# Reshaping a nanobody against a DUF2188 protein

Our target is a DUF2188 domain-containing protein from Alphaproteobacteria.

Target sequence: MSTAGKQIVVEGHSFEIMTQQQGSTWSVEVVNSAKTAFAFDPTFKSEEDAIAHASDALQSTDINTYLG

Starting nanobody, numbered sequentially along the chain: EVQLVESGGGLVQPGGSLRLSCAASGFTFSSTDWIHWVRRAPGKGEELVARILLLTGNTYYADSVKGRFTISADISKNTAYLQMNSLRVEDTAVYYCARYRLVEEDGTYYLRPDHWGQGTLVTVSS

Every structure and binding outcome here is predicted, and none is measured.

## Y to D at position 109

We begin in the binder's CDR3, with Y to D at position 109. The tyrosine lies against target K6, I8 and I51, and its backbone hydrogen-bonds to that of target Q7.

Predicted affinity decreases sharply, and the starting design remains our reference, the best so far. No reliable bound structure emerges. Probably a short, charged side chain is costly to bury beside two isoleucines, even with a lysine nearby.

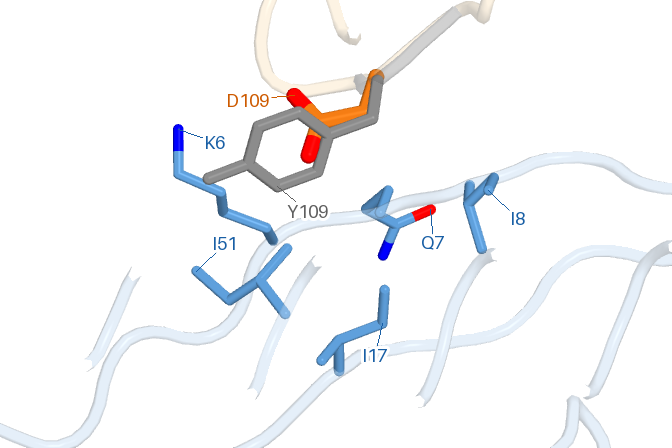
Y to D at position 109, with the old side chain in gray, the new in orange, and target K6, Q7, I8 and I51 in blue. Here and below, any dashes link polar atoms that lie close in one sampled model; the description keeps to bonds found in a majority of the models.

## W to F at position 34, R to S at position 51

Next we pair W to F at position 34 with R to S at position 51. The CDR1 tryptophan covers target A52, S55 and D56 and hydrogen-bonds to D56, while the CDR2 arginine bonds to the backbone of target Q59.

Predicted binding is much weaker, so we keep neither. The complex cannot be modelled with confidence. Phenylalanine lacks tryptophan's hydrogen-bond donor and serine lacks arginine's reach, so either could be responsible.

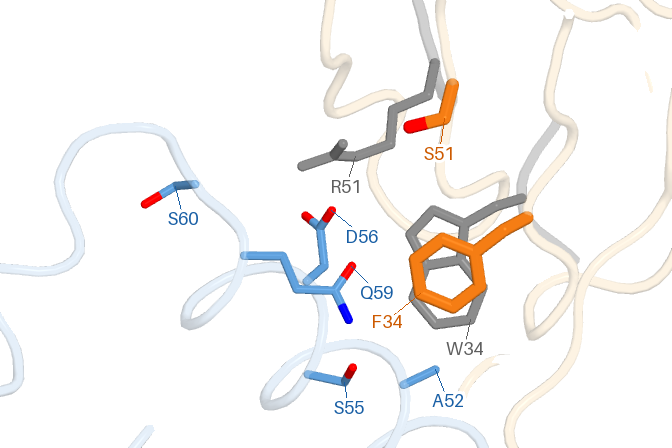
W to F at position 34 and R to S at position 51, with target A52, S55, D56 and Q59.

## L to H at position 102

Back in CDR3, we try L to H at position 102, where leucine touches I51 and S55 on a target helix.

The substitution is predicted to be neutral, and the reference stands. Histidine meets target I8 and I51 and hydrogen-bonds to S55, while binder Y109 and Y110 pick up target V9. The cost of burying a polar ring may cancel these gains.

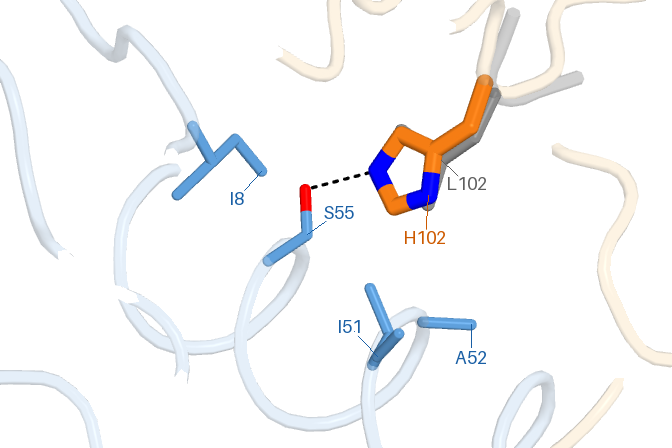
L to H at position 102, with target I8, I51 and S55.

## T to I at position 108, Y to F at position 109

This step combines T to I at position 108 with Y to F at position 109. The threonine only grazes target Q7, I8 and V9; the tyrosine sits against target K6, I8 and I51.

Predicted affinity is essentially unchanged, and neither is retained. Isoleucine leans on target Q7, and phenylalanine preserves the tyrosine's contacts, suggesting that the hydroxyl is dispensable.

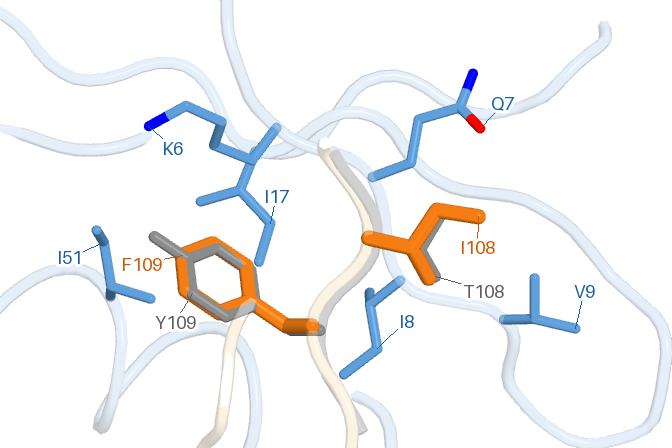
T to I at position 108 and Y to F at position 109, with target K6, Q7, I8 and I51.

## L to G at position 102

Now consider L to G at position 102, replacing the leucine that rests on target I51 and S55.

This is predicted to impair binding, so leucine stays. We have no trustworthy structure to inspect, but glycine presumably gives up hydrophobic contact and loosens the loop.

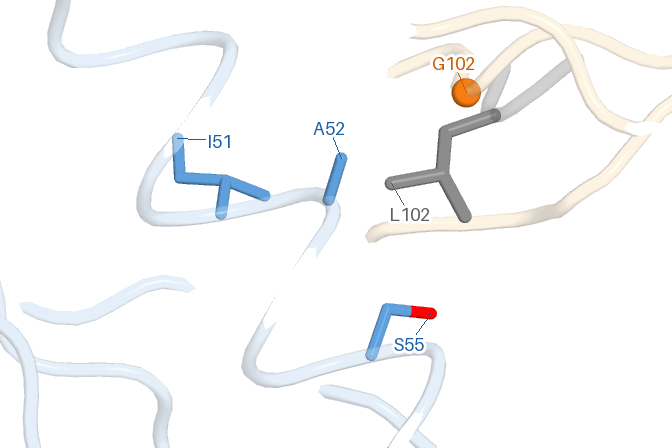
L to G at position 102, with target I51, A52 and S55.

## L to F at position 102

At that same leucine, beside target I51 and S55, we try L to F at position 102.

Predicted affinity is far lower, and the reference holds. The binder finds no convincing placement. Since histidine is tolerated, a ring as such seems acceptable, and phenylalanine may simply be too large.

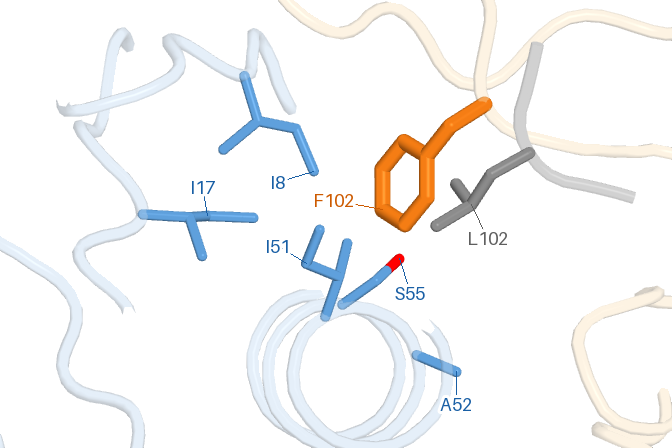
L to F at position 102, with target I8, I17, I51 and S55.

## L to I at position 55

We move to CDR2 for L to I at position 55. This leucine contacts target F44 and D49.

The substitution is predicted to be strongly deleterious and is dropped. The bound arrangement is uncertain, leaving no contacts to explain why an isomer of leucine has so large an effect.

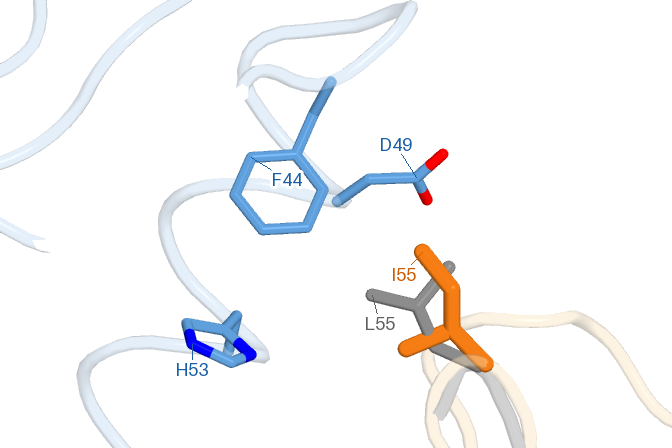
L to I at position 55, with target F44, D49 and H53.

## L to I at position 111

The same exchange comes to CDR3 as L to I at position 111, where leucine touches target Q59.

Predicted affinity increases, and this design becomes the reference. Isoleucine reaches target I8 and S55 as well as Q59. Binder Y109 gains a backbone hydrogen bond to target V9, and binder Y110 settles against that valine, although binder L102 loses target S55. Branching near the backbone plausibly seats the loop better between the target's strand and helix.

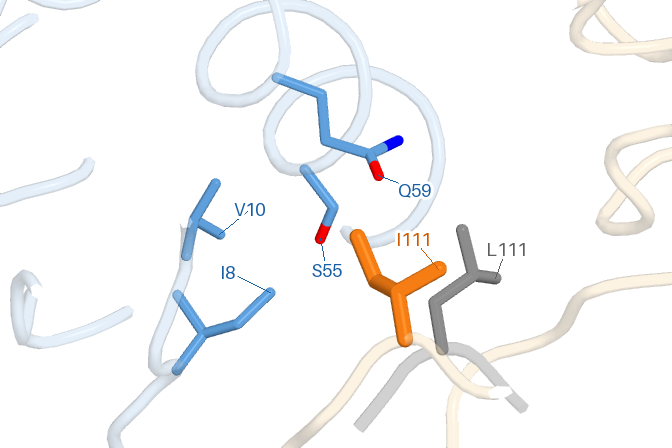
L to I at position 111, with target I8, S55 and Q59.

## L to V at position 55

With binder I111 in place, we make L to V at position 55, again at the leucine facing target F44 and D49.

Predicted binding is about as strong, and we keep leucine. Valine holds both contacts, and binder T56 gains target F44 and H53, but hydrogen bonds from binder T32 to target E48 and binder N58 to target D56 disappear. These shifts may balance. Valine branches like isoleucine, so branching alone hardly explains the earlier result here.

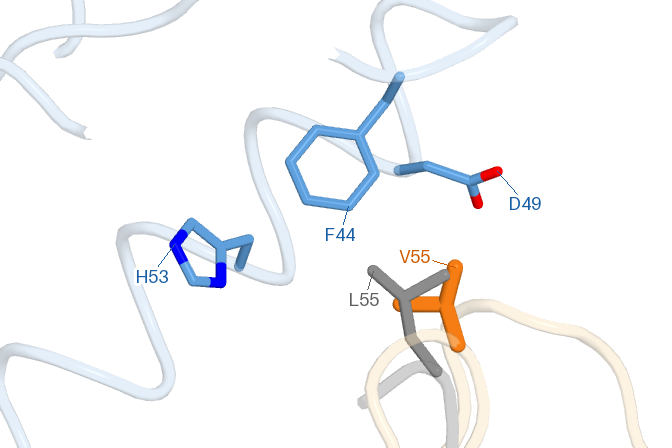
L to V at position 55, with target F44, D49 and H53.

## S to K at position 31, R to K at position 51

Here we join S to K at position 31 with R to K at position 51. The serine hydrogen-bonds to target D49; the arginine lies along target Q59 and bonds to its backbone.

The pair is predicted to be neutral and is not carried forward. Binder K31 forms a salt bridge with target D49, and binder K51 keeps the backbone bond. Lysine may stand in for arginine, while the salt bridge perhaps only repays the cost of displacing water.

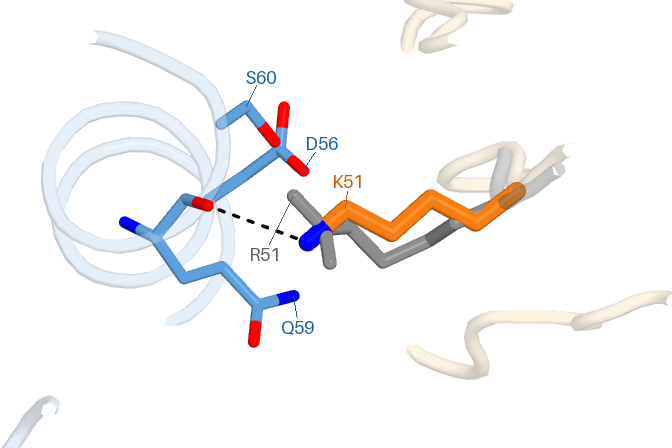
R to K at position 51, with target D56, Q59 and S60.

## S to T at position 31, Y to P at position 110

Now we take S to T at position 31 and Y to P at position 110. The serine bonds to target D49, and the tyrosine rests against target V9.

Predicted affinity decreases greatly, so both are discarded. No dependable complex is obtained. Proline could distort the stretch of CDR3 that pairs with the target strand, though we cannot separate its effect from threonine's.

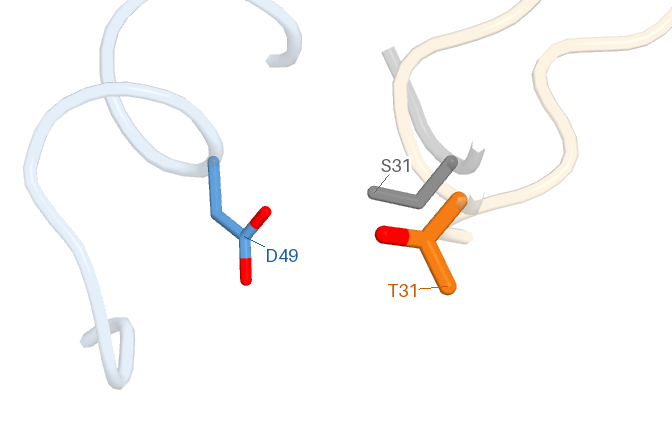
S to T at position 31, with target D49.

## L to F at position 53, T to S at position 56

Within CDR2, we combine L to F at position 53 and T to S at position 56. The leucine contacts target A52 and D56, while the threonine just brushes target H53 and D56.

Together they are predicted to improve binding, giving us a new reference. Phenylalanine keeps leucine's partners and adds target H53; serine stays marginal, near target D56. Broader coverage of the helix is a likely reason, although neither substitution is tested alone.

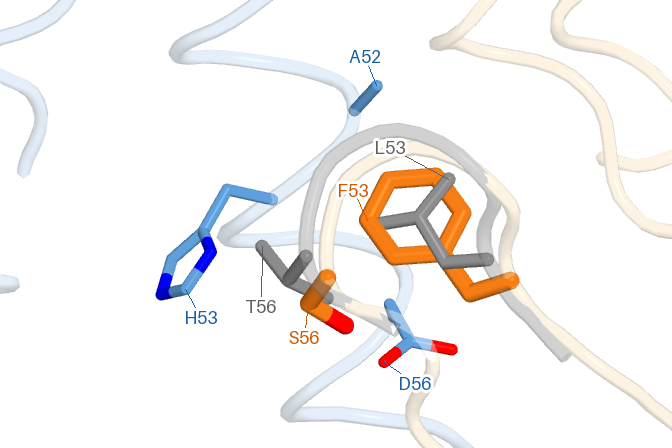
L to F at position 53 and T to S at position 56, with target A52, H53 and D56.

## F to L at position 53, I to L at position 111

This step makes F to L at position 53 and I to L at position 111. The phenylalanine spans target A52, H53 and D56, and the isoleucine meets target S55 and Q59.

Predicted binding is weaker, so the reference stands. Binder L53 misses target H53, binder L111 scarcely reaches target Q59, and the backbone bond to target V9 goes. Contacts regained elsewhere apparently do not compensate, and binder S56 alone does not sustain the earlier gains.

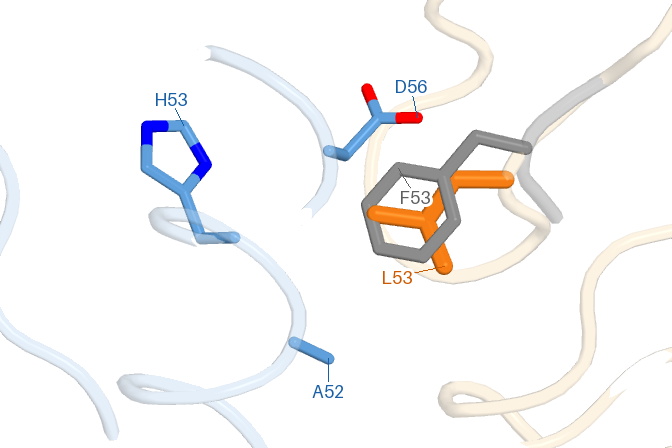
F to L at position 53, with target A52, H53 and D56.

## Y to L at position 109

We turn to Y to L at position 109. In the reference, the ring contacts target K6, I8, I17 and I51, and the backbone pairs with target Q7 and V9.

Predicted affinity is higher, and leucine joins the reference. It keeps target K6, I8 and the backbone pairing but gives up I17 and I51, and binder G107 loses its bond to target Q7. The contacts do not explain the gain; perhaps a smaller hydrophobic group fits with less strain.

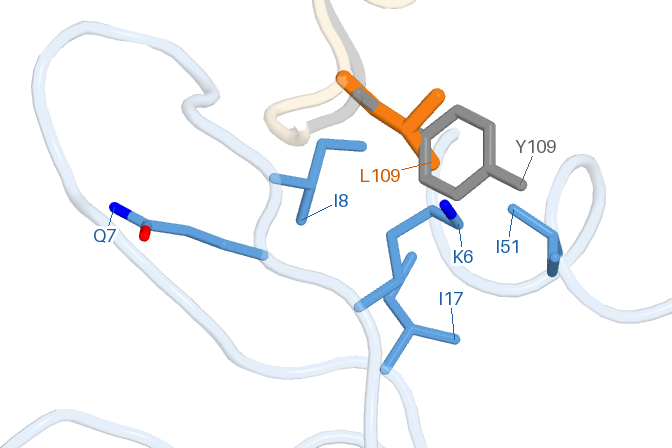
Y to L at position 109, with target K6, Q7, I8, I17 and I51.

## T to S at position 108

Next door comes T to S at position 108, where threonine now lies against target Q7 and I8.

Predicted affinity hardly moves, and threonine stays. Serine only skims target Q7, and binder W34, R51 and L109 lose contacts with target S55, Q59 and V9, respectively. Those particular contacts seem not to be decisive.

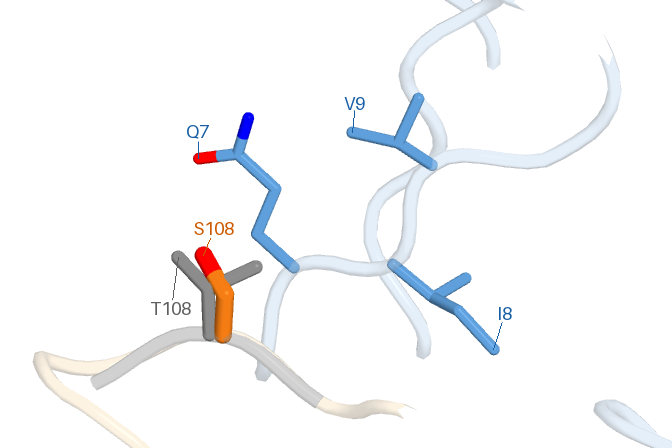
T to S at position 108, with target Q7, I8 and V9.

## R to G at position 51, L to F at position 109

We pair R to G at position 51 with L to F at position 109. The arginine touches target Q59; the leucine contacts target K6 and I8.

The combination is predicted to impair binding severely and is set aside. Glycine makes no lasting contact, while phenylalanine recovers target I17 and I51, and binder Y60 and G107 gain hydrogen bonds. Phenylalanine's earlier likeness to tyrosine points suspicion at the missing arginine, though losing leucine may contribute.

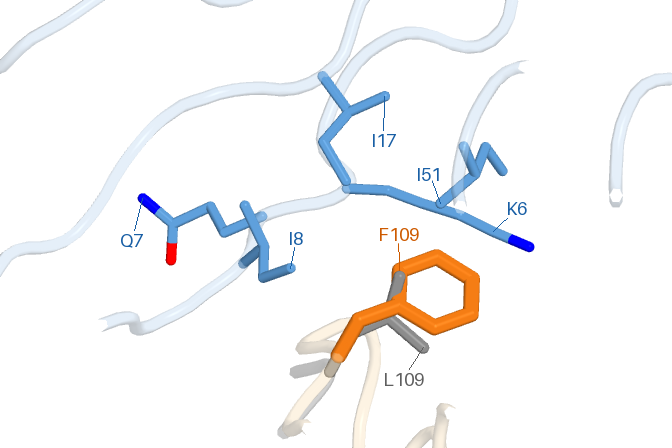
L to F at position 109, with target K6, I8, I17 and I51.

## F to K at position 53, I to Y at position 111

Now we make F to K at position 53 and I to Y at position 111. The phenylalanine covers target A52, H53 and D56, and the isoleucine adjoins target S55 and Q59.

Predicted binding is far weaker, and we keep the reference. Lysine forms a salt bridge with target D56 but leaves A52 and H53. Tyrosine touches target V10, S55 and Q59 and hydrogen-bonds to S55 and D56, while binder T32 loses target E48 and D49. Either substitution may shift the binder, trading a close fit for polar contacts.

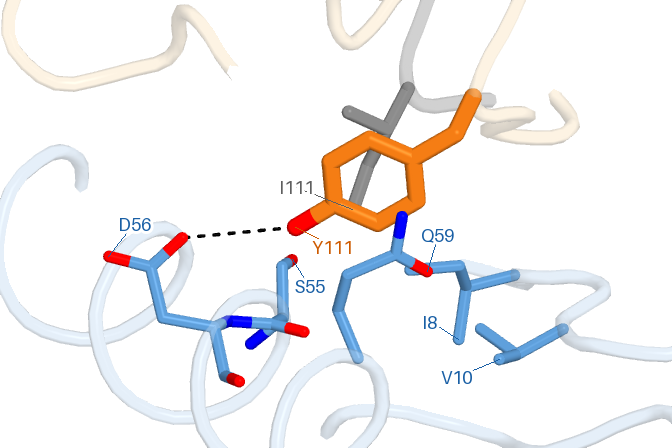
I to Y at position 111, with target V10, S55, D56 and Q59.

## What this target wants

The best design overall carries L to F at position 53, T to S at position 56, Y to L at position 109 and L to I at position 111. Its predicted affinity is much higher than the starting design's, with moderate confidence in the modelled interface.

Final sequence: EVQLVESGGGLVQPGGSLRLSCAASGFTFSSTDWIHWVRRAPGKGEELVARIFLLSGNTYYADSVKGRFTISADISKNTAYLQMNSLRVEDTAVYYCARYRLVEEDGTLYIRPDHWGQGTLVTVSS

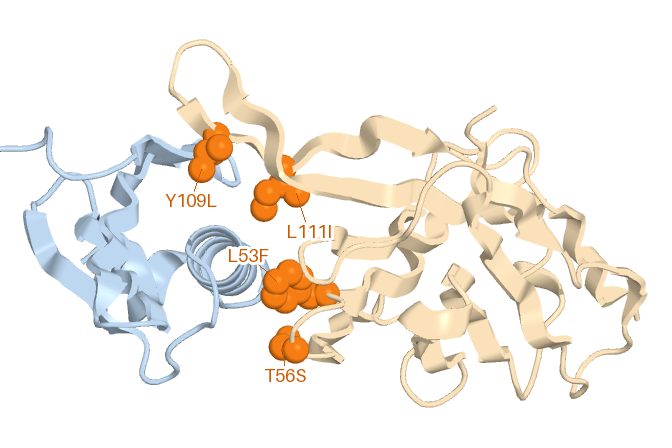
The final complex, target in pale blue and binder in pale orange, with side chains that differ from the start as orange spheres.

The predictions favor a binder that holds both a strand and a helix of the target. Along the strand, they favor backbone pairing with target Q7 and V9 and a hydrophobic residue at binder position 109, leucine being the best tried. Toward the helix, they favor a medium-sized side chain at binder position 102 and isoleucine at 111.

The rest of the helix is covered by binder T32, W34, F53, N58 and leucine or valine at 55, with a long, basic side chain at 51. Binder position 108 appears more forgiving.

The predictions disfavor aspartate at binder position 109, glycine or phenylalanine at 102, and isoleucine at 55. Paired substitutions also cast doubt on a tiny residue at 51, proline at 110, lysine at 53 and tyrosine at 111. Overall, they favor hydrophobic side chains of suitable size and shape over additional salt bridges or side-chain hydrogen bonds.